Our target was a DUF1064 domain-containing protein from Bacillaceae. The site lay across several of its strands and took in the end of a helix and the loop that follows it.

Target sequence: MARIRSKKVNYYGHTFDSVAEGEFYLSLRSDPNVQDIILQPQYTLIGAFAVPCGKCNGTGKVKSRKTANEVQCRSCKGAGESKRRPWTYKADFLVIYKDGRQEVIDVKGGFTDAKFPYVKKMFEYKTGQELIVWKKTRTGWKRG

The binder was an antibody Fv, which started as: VH: EVTLKESGPALVKPTQTLTLTCTFSGFSLSTSGVGVGWIRQPPGKALEWLANINWDDKKYYNPSLKNRLTISKDTSKNQVVLTMTNMDPVDTATYYCARSREVSFAVWGQGTMVTVSS VL: DIQMTQSPSSLSASVGDRVTITCLASEDIHKHLAWYQQKPGKAPKLLIYATKYLESGVPSRFSGSGSGTDYTLTISSLQPEDFATYYCQQLSDYPLTFGGGTKVEIK

Here is the predicted structure of the unmutated complex.
């Protein structure tokens, strides 16, 4: 099954991954209360971490079946741990208003990834602020 | 019009507890995305972040000073309080409070010098 | 913890020189980086936030760039009022660590 490809657009020297993102950017530029628009802000939701290696139970060594001597655990190569990569999220905009407020915004033009509700919840838990979702409509934008 | 001002003792003896108050105006710590942080600077040395308290009452501490720091806020009084236990001469520094946002500390207090000596 | 390595620790320059200051983060900070200027006896002053955005009132001779772990502050033509100490700070994750500072001195 072929992936649906969104149309890229360019406004004021910035390339957007969809028409909806580009049009929302234009609306932000026209808003007199907006001080700054930071594009594609990225966040670490869960940092890199390690778990104990299950083969050696965190020791880095296992007993040889032949000699009963301890040898290096081949699964973790003696580290005693198995590493996990960070979970990151990239929003569409961080908007700073003249009155000091800020908002992190994700713009949806149609399709929403099934993982997005989990990402939104984790972002909000991690940062303590709402992830504001705007959906394009026939007449403008609806908060979703 | 945003201002912050630190207050507290200029001199503290070793082992005593330091209590610093940040009184601010021109913003509310109830506003989403806003926080207040504490930063110190020993004479002639670099800035060191100490703690933050954010609009949602989440609190964050420098782990190198763990168990010594407590931060709290009184939103109705526009105050943030930092408590630091077991003071030592190496803690002699200028202490700043500052308004934080996701990407900066945009507005700083003037700082208050705290000397720790017998 | 994210460590910030700032270089050089000091430099000497003349009025009109182009000055470049570097900060390296121990992991990706996703452009969550601020630059501050501090003069003796004063609180730090925000210059640049989110890597490249100038704070209101900051002269256009200041610029910031970078991504990932590598970030740079540039002063295109150093002025007498720019002799100060400069700090970077990452705000990607707690603790919100500062670089060690760069003292810019008159040559």
């Amino acid at each position: 099954m072929a992936r649906i490809r969104s149309k890229k657009v360019n406004y004021y020297g910035h390339t957007f991954d969809s028409v909806a993102e580009g049009e929302f950017y234009l609306s932000l530029r026209s808003d007199p209360n907006v001080q700054d628009i930071i594009l594609q802000p990225q966040y670490t939701l869960i940092g890199a971490f390690a778990v104990p290696c299950g083969k050696c139970n965190g020791t880095g060594k296992v007993k040889s079946r032949k000699t009963a001597n301890e040898v290096q655990c081949r699964s973790c190569k003696g580290a005693g741990e198995s590493k996990r990569r960070p979970w990151t999220y990239k929003a569409d905009f961080l908007v700073i208003y003249k009155d000091g407020r800020q908002e992190v915004i994700d713009v949806k033009g149609g399709f929403t990834d099934a993982k997005f509700p989990y990402v939104k919840k984790m972002f909000e838990y991690k940062t303590g602020q709402e992830l504001i979702v705007w959906k394009k409509t026939r007449t403008g934008w609806k908060r979703g | 019009e945003v201002t912050l001002k630190e207050s507290g003792p200029a001199l503290v003896k070793p082992t005593q507890t330091l209590t610093l108050t940040c009184t601010f105006s021109g913003f509310s710590l109830s506003t989403s995305g806003v926080g207040v942080g504490w930063i110190r600077q020993p004479p002639g040395k670099a800035l060191e972040w100490l703690a933050n308290i954010n609009w949602d009452d989440k609190k964050y501490y420098n782990p190198s000073l763990k168990n010594r720091l407590t931060i709290s806020k009184d939103t109705s009084k526009n105050q943030v309080v930092l408590t630091m236990t077991n003071m030592d001469p190496v803690d002699t520094a200028t202490y700043y409070c500052a308004r934080s946002r996701e990407v900066s500390f945009a507005v700083w207090g003037q700082g208050t010098m705290v000397t720790v000596s017998s | 913890d994210i460590q910030m390595t700032q270089s050089p620790s000091s430099l000497s320059a003349s009025v009109g020189d182009r000055v470049t200051i570097t900060c390296l983060a121990s992991e990706d900070i996703h452009k969550h980086l601020a630059w501050y200027q501090q003069k003796p006896g004063k609180a730090p002053k925000l210059l640049i936030y989110a890597t490249k955005y100038l704070e209101s009132g900051v002269p256009s001779r200041f610029s910031g760039s970078g991504s990932g772990t590598d970030y740079t502050l540039t002063i295109s033509s150093l002025q007498p009022e720019d002799f100060a100490t400069y700090y970077c700070q990452q705000l990607s994750d707690y603790p919100l660590t500062f670089g060690g500072g760069t003292k810019v001195e008159i040559k």

Nobody measured binding here: every structure and every outcome was a computed prediction. I'll mark heavy-chain residues H: and light-chain residues L:, so anything without a prefix belongs to the target. Numbering runs sequentially along each chain and follows no antibody scheme.

Let's begin with the starting interface. On the heavy side, H:Thr31 rested on Arg101, H:Trp55 lay against Gly128 and Gln129, and H:Glu102 reached Tyr43, Leu94, Gln102 and Gln129. The light chain covered Asp36, Ile38, Ile96 and the stretch from Gln42 to Thr44, while L:Asp93 formed a salt bridge with Lys126. Each design was built on the best one so far, which I'll call the reference, and compared with it.

## Design 1

We start with three replacements, H:Gly33→Leu, H:Asp56→Asn and L:Ala50→Val, which together reduced predicted binding. The glycine had grazed Gln102 and Gln129, the aspartate had grazed Gly128, and the alanine had rested on Ile38. The variant could not be placed reliably on the target. Crowding was a possible cause, since two small residues grew, but no single replacement could be blamed.

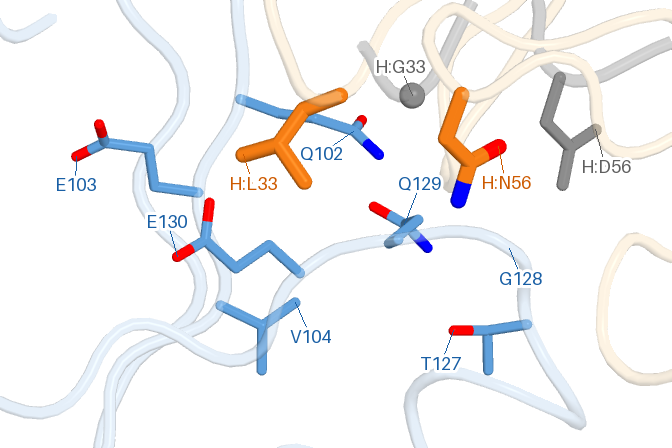
H:Gly33→Leu and H:Asp56→Asn near Gln102, Gly128 and Gln129, with old side chains gray, new ones orange and target residues blue. Dashes in these pictures mark polar contacts in a single prediction; only those that persist from model to model count as bonds in the text.

## Design 2

With H:Trp55→Tyr and H:Arg101→Asp, predicted affinity increased. The tyrosine kept the tryptophan's contact with Gln129 and hydrogen-bonded to the Gly128 backbone. In CDR-H3, the aspartate settled against Gln102, which the arginine had only brushed. H:Asp56 and H:Lys58 also closed in on Gly128. Smaller side chains may have let the loops sit closer, though either replacement could have supplied the gain. Both were carried forward.

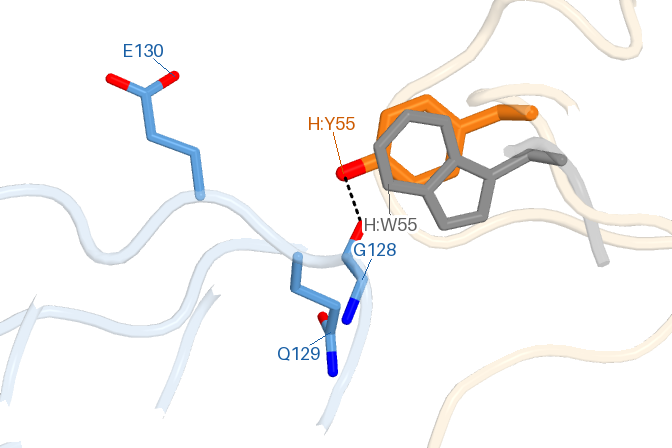
H:Trp55→Tyr beside Gly128, Gln129 and Glu130.

## Design 3

The combination of H:Ser32→Trp, L:His30→Thr and L:Asp93→Tyr ranked far lower. The serine had only skimmed Arg101 and Gln102, but the histidine had lain against Gln42 and Tyr43 and hydrogen-bonded to Thr44, and the aspartate had paired with Lys126. No dependable complex emerged. Losing the charge, losing the ring or adding a bulky tryptophan could each have contributed.

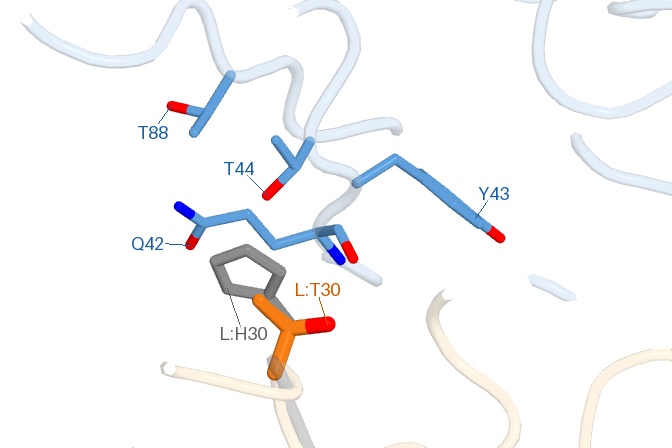
L:His30→Thr overlaid on the reference pose, near Gln42, Tyr43 and Thr44.

## Design 4

H:Gly33→Leu, now on its own, had a strongly negative predicted effect. The glycine had scarcely met Gln102 and Gln129, yet with leucine the binding mode became uncertain. My inference is that CDR-H1 ran too close to the target to house a large side chain. A residue can matter for the room it leaves.

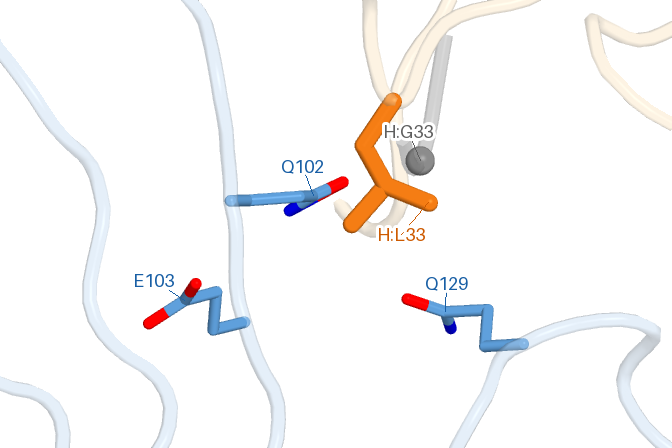
H:Gly33→Leu superimposed on the reference pose, beside Gln102, Glu103 and Gln129.

## Design 5

The single replacement L:Asp93→Ser was predicted to impair binding severely. Aspartate had formed the salt bridge from CDR-L3 to Lys126, and without it the antibody found no convincing placement. Serine is polar, but shorter and uncharged, which suggested that this helical lysine needed a negative partner.

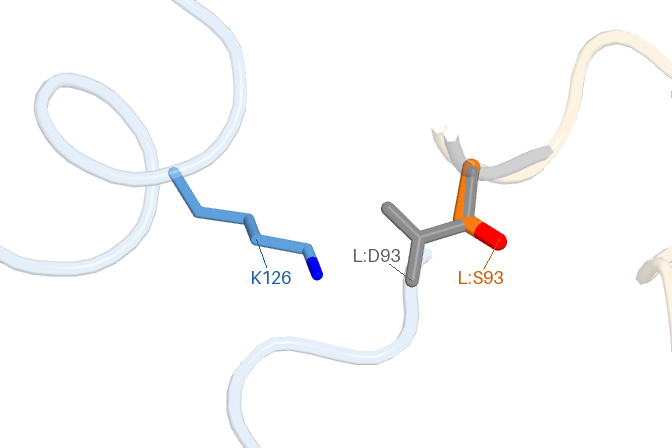
L:Asp93→Ser placed on the reference pose, opposite Lys126.

## Design 6

When H:Ser32→Asp came with L:His30→Gly, predicted affinity decreased sharply. No trustworthy new contacts could be read. Glycine removed the ring that had engaged Gln42, Tyr43 and Thr44, while aspartate put a charge where serine had lightly touched Arg101 and Gln102. Either might have done the damage.

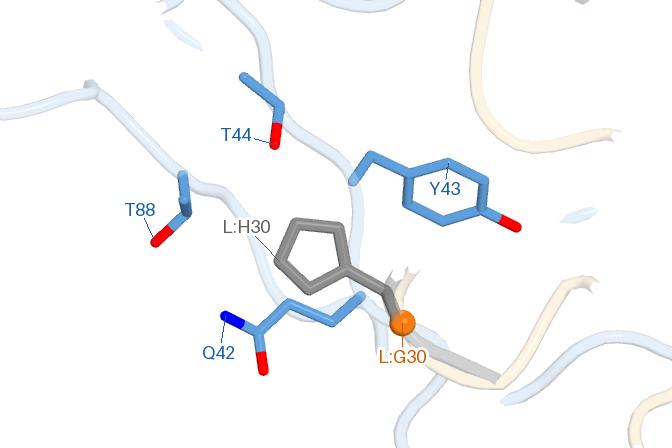
L:His30→Gly overlaid on the reference pose, with Gln42, Tyr43 and Thr44.

## Design 7

Next came H:Ser32→Gln and L:His32→Trp, and predicted binding was greatly reduced. L:His32 had leaned on Tyr43, and H:Ser32 had sat near Arg101 and Gln102. Both grew, so poor fit was plausible at either place, but the complex was too uncertain to tell.

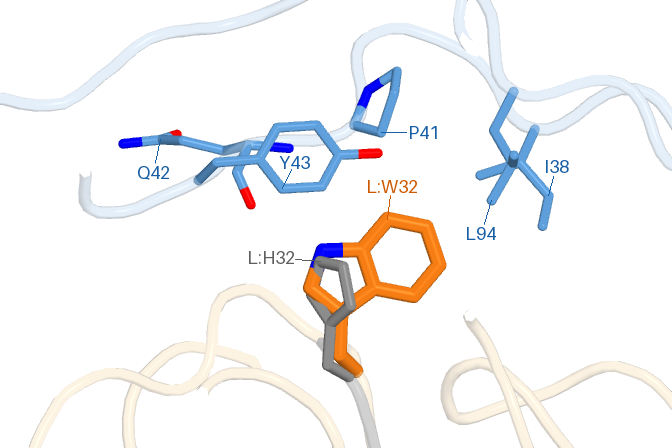
L:His32→Trp set on the reference pose, near Pro41, Tyr43 and Leu94.

## Design 8

H:Glu102→Leu, a single replacement in CDR-H3, ranked far higher. Glutamate had hydrogen-bonded to Tyr43 and Gln129 while pressing against Tyr43 and Leu94. Leucine gave up those side-chain bonds, kept the backbone bond to the target's Gln102, and nestled against Leu94, Gln102 and Gln129.

Around it, H:Ser32 gained hydrogen bonds to Gln129 and the Gln102 backbone, and H:Tyr55 also bonded to Gln129. H:Asp56 left Gly128, and H:Lys58 lost its bond to the Tyr125 backbone. Why might the trade have paid? Burying a charge beside a hydrophobic residue is costly, and leucine probably avoided that cost while freeing Gln129 for other partners. This became the reference.

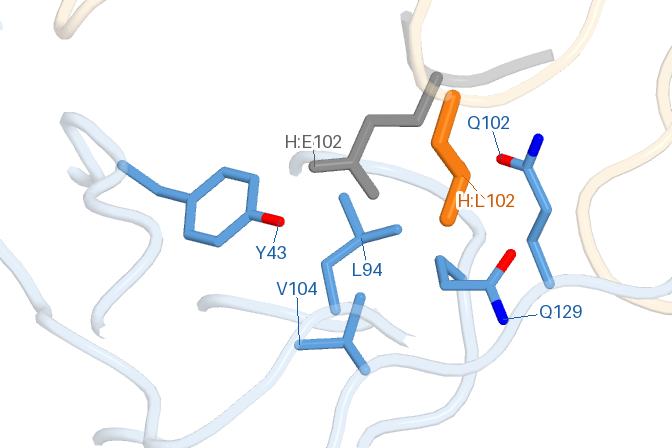
H:Glu102→Leu among the target's Tyr43, Leu94, Gln102 and Gln129.

## Design 9

For L:His30→Arg, the predicted effect was strongly negative. Histidine had fitted against Gln42 and Tyr43 and bonded to Thr44, whereas arginine yielded no reliable arrangement. Arginine can donate hydrogen bonds too, but its long, charged chain apparently could not stand in for a compact ring.

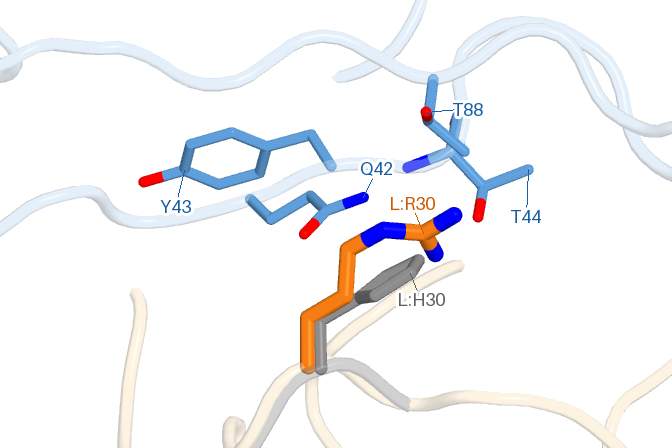
L:His30→Arg superimposed on the reference pose, by Gln42, Tyr43 and Thr44.

## Design 10

Together, H:Tyr55→Gln, H:Leu102→Pro and L:His30→Gly greatly decreased predicted affinity. The tyrosine had engaged Gln129 and Glu130, the leucine had made a backbone bond to Gln102, and the histidine had held Thr44. Proline restricts the backbone and lacks an amide hydrogen, so it may have suited this spot poorly. With both rings also gone and the pose unresolved, the causes could not be separated.

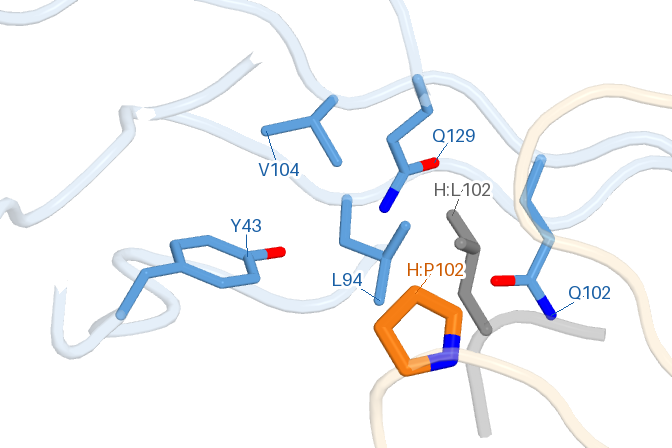
H:Leu102→Pro with the target's Leu94, Gln102 and Gln129.

## Design 11

H:Gly33→Ala with L:Tyr53→His left predicted binding essentially unchanged. Alanine kept the backbone bond that glycine now made to Gln129 and added contact with Gln102. Histidine stayed on Ile38, as tyrosine had, and hydrogen-bonded to Asp36.

L:Tyr49 and L:Ala50 also gained contact with Ile38, and H:Tyr55 swapped the Glu130 backbone for that of Gly128, but H:Ser32 lost its bonds to the Gln102 backbone. Gains and losses may have cancelled. Neither replacement was kept.

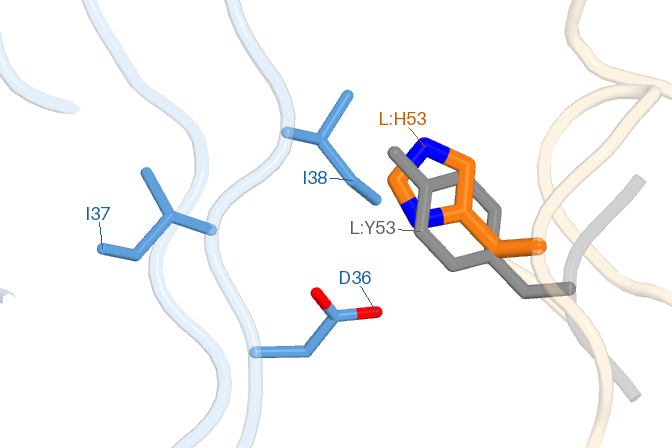
L:Tyr53→His next to Asp36, Ile37 and Ile38.

## Design 12

A design carrying H:Tyr60→Asn, H:Leu102→Ile and H:Val103→Trp ranked much lower. The tyrosine had bonded to the backbone of Thr127 and Gly128, the leucine had sat against Leu94, Gln102 and Gln129, and the valine had rested on Ile96. The new complex was poorly defined. Isoleucine's branching near the backbone or tryptophan's bulk could have disturbed CDR-H3, but neither was tested alone.

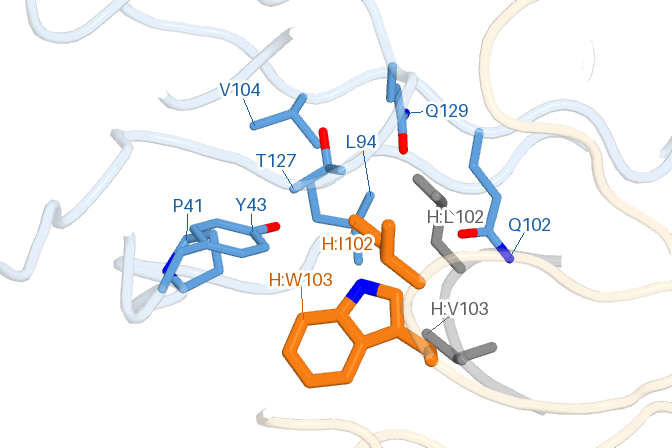
H:Leu102→Ile and H:Val103→Trp near the target's Tyr43, Leu94, Gln102 and Gln129.

## Design 13

The charge reversal H:Lys58→Asp was predicted to impair binding. Lysine had lain against Gly128, which the shorter aspartate hardly reached, and H:Tyr55 lost its hydrogen bond to Gln129. The lost reach, or the new charge, may have loosened CDR-H2 along this target loop.

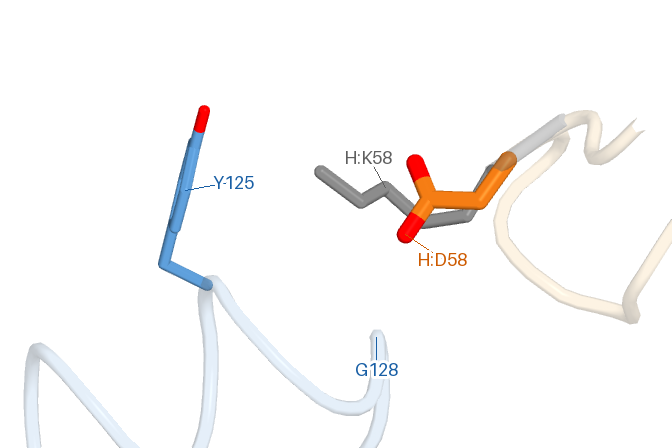
H:Lys58→Asp beside Tyr125 and Gly128.

## Design 14

With H:Leu102→Arg, predicted binding was markedly reduced. Arginine kept the backbone bond and the contacts with Gln102 and Gln129, reached Val104 and hydrogen-bonded to Gln129, but it lost Leu94. Meanwhile, H:Ser32 and H:Tyr55 lost their bonds to Gln129, and the serine lost a bond to the Gln102 backbone.

Notice the parallel with glutamate. Both charged residues claimed Gln129 for themselves, and both ranked far below leucine. That pointed to a preference for a nonpolar side chain that leaves Gln129 to its neighbours.

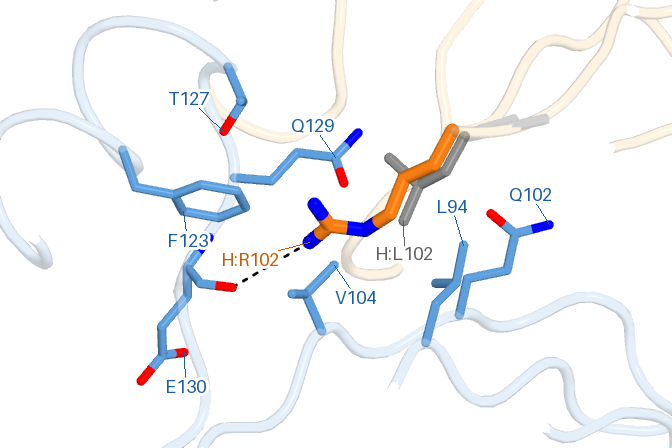
H:Leu102→Arg amid the target's Leu94, Gln102, Val104 and Gln129.

## Design 15

Here the replacements were H:Asp56→Lys, L:His32→Phe and L:Ala50→Ile, and predicted binding improved. Phenylalanine gave up histidine's bond to the Gln42 backbone but stayed on Tyr43 and reached Leu94. Isoleucine sat against Ile38, which alanine had only grazed. Lysine merely brushed Gly128 and Glu130, where aspartate had made no steady contact.

Elsewhere, H:Asn54, H:Lys58 and H:Tyr60 gained bonds to the backbone of Gly128, Tyr125 and Lys126, respectively. Fuller coverage of the hydrophobic strand residues was a plausible explanation, although the credit belonged to the set. All three entered the reference.

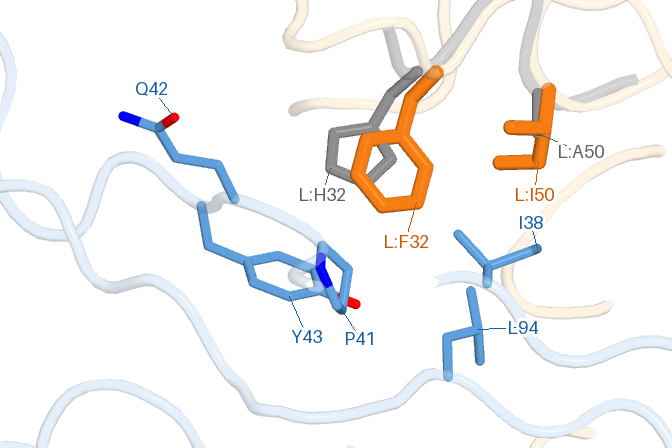
L:His32→Phe and L:Ala50→Ile with Ile38, Tyr43 and Leu94.

## Design 16

Pairing H:Gly33→Tyr with H:Tyr60→Glu decreased predicted affinity steeply. The new tyrosine lost glycine's backbone bond to Gln129 and made only glancing contacts, while neighbouring H:Ser32 lost its bonds to Gln102 and Gln129. Glutamate just grazed Lys126, where H:Tyr60 had bonded to the backbone from Lys126 to Gly128. Bulk in CDR-H1 was a likely culprit, as with leucine earlier, though the glutamate may have contributed.

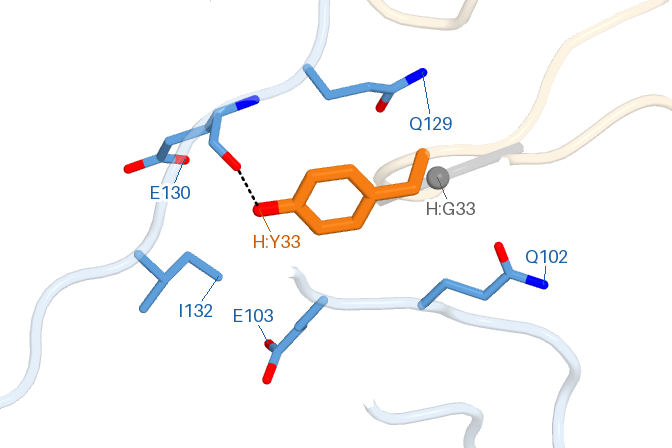
H:Gly33→Tyr near Gln102, Gln129 and Glu130.

## Design 17

H:Tyr60→Ser ranked about level with the reference. Tyrosine's hydrogen bonds to the backbone of Lys126, Thr127 and Gly128 disappeared, and serine made no lasting contact. The contacts did not explain this tolerance, though perhaps those bonds were worth little more than bonds to water. The tyrosine stayed.

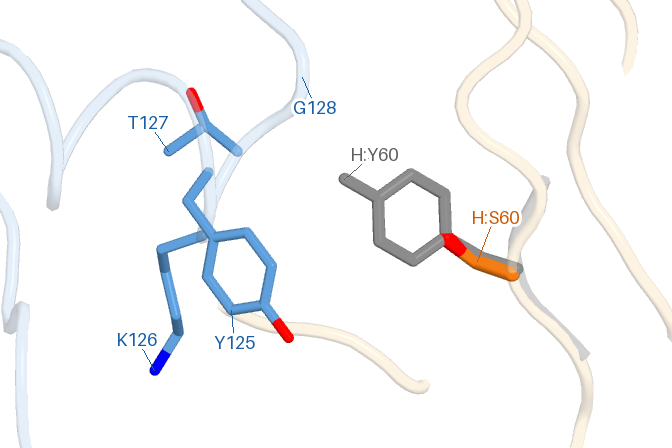
H:Tyr60→Ser alongside Lys126, Thr127 and Gly128.

## What the predictions favored

The best overall was design 15, which ranked far higher than the start and had a confidently predicted interface. It carried H:Trp55→Tyr, H:Asp56→Lys, H:Arg101→Asp, H:Glu102→Leu, L:His32→Phe and L:Ala50→Ile.

Final sequence: VH: EVTLKESGPALVKPTQTLTLTCTFSGFSLSTSGVGVGWIRQPPGKALEWLANINYKDKKYYNPSLKNRLTISKDTSKNQVVLTMTNMDPVDTATYYCARSDLVSFAVWGQGTMVTVSS VL: DIQMTQSPSSLSASVGDRVTITCLASEDIHKFLAWYQQKPGKAPKLLIYITKYLESGVPSRFSGSGSGTDYTLTISSLQPEDFATYYCQQLSDYPLTFGGGTKVEIK

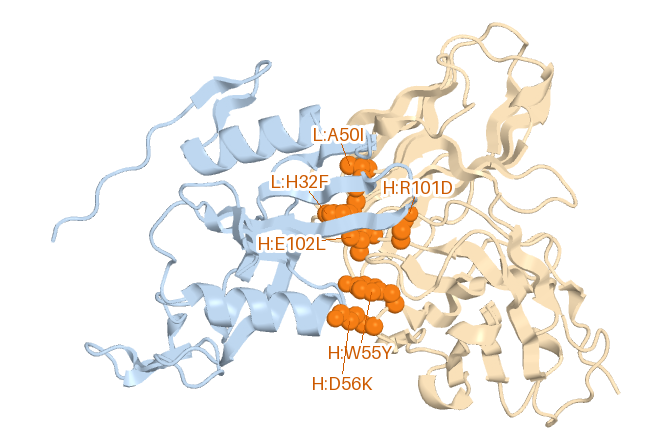
The whole final complex, with the target pale blue, the binder pale orange and side chains that differ from the start as orange spheres.

So what did this target want? Around Gln102 and Gln129, the predictions favored nonpolar H:Leu102, with H:Ser32 and H:Tyr55 supplying hydrogen bonds and tiny H:Gly33 leaving room. At the helix end, they favored negative L:Asp93 opposite Lys126 and long H:Lys58 by Gly128, while H:Tyr60 could give way to serine. Across the strands, they favored the compact ring of L:His30 by Thr44 and, on the evidence of a combined change, hydrophobic L:Phe32 and L:Ile50 over Tyr43, Leu94 and Ile38.

The changes they argued against were a charge in place of H:Leu102, a bulky residue for H:Gly33, aspartate for H:Lys58, and giving up either the L:His30 ring or the L:Asp93 salt bridge.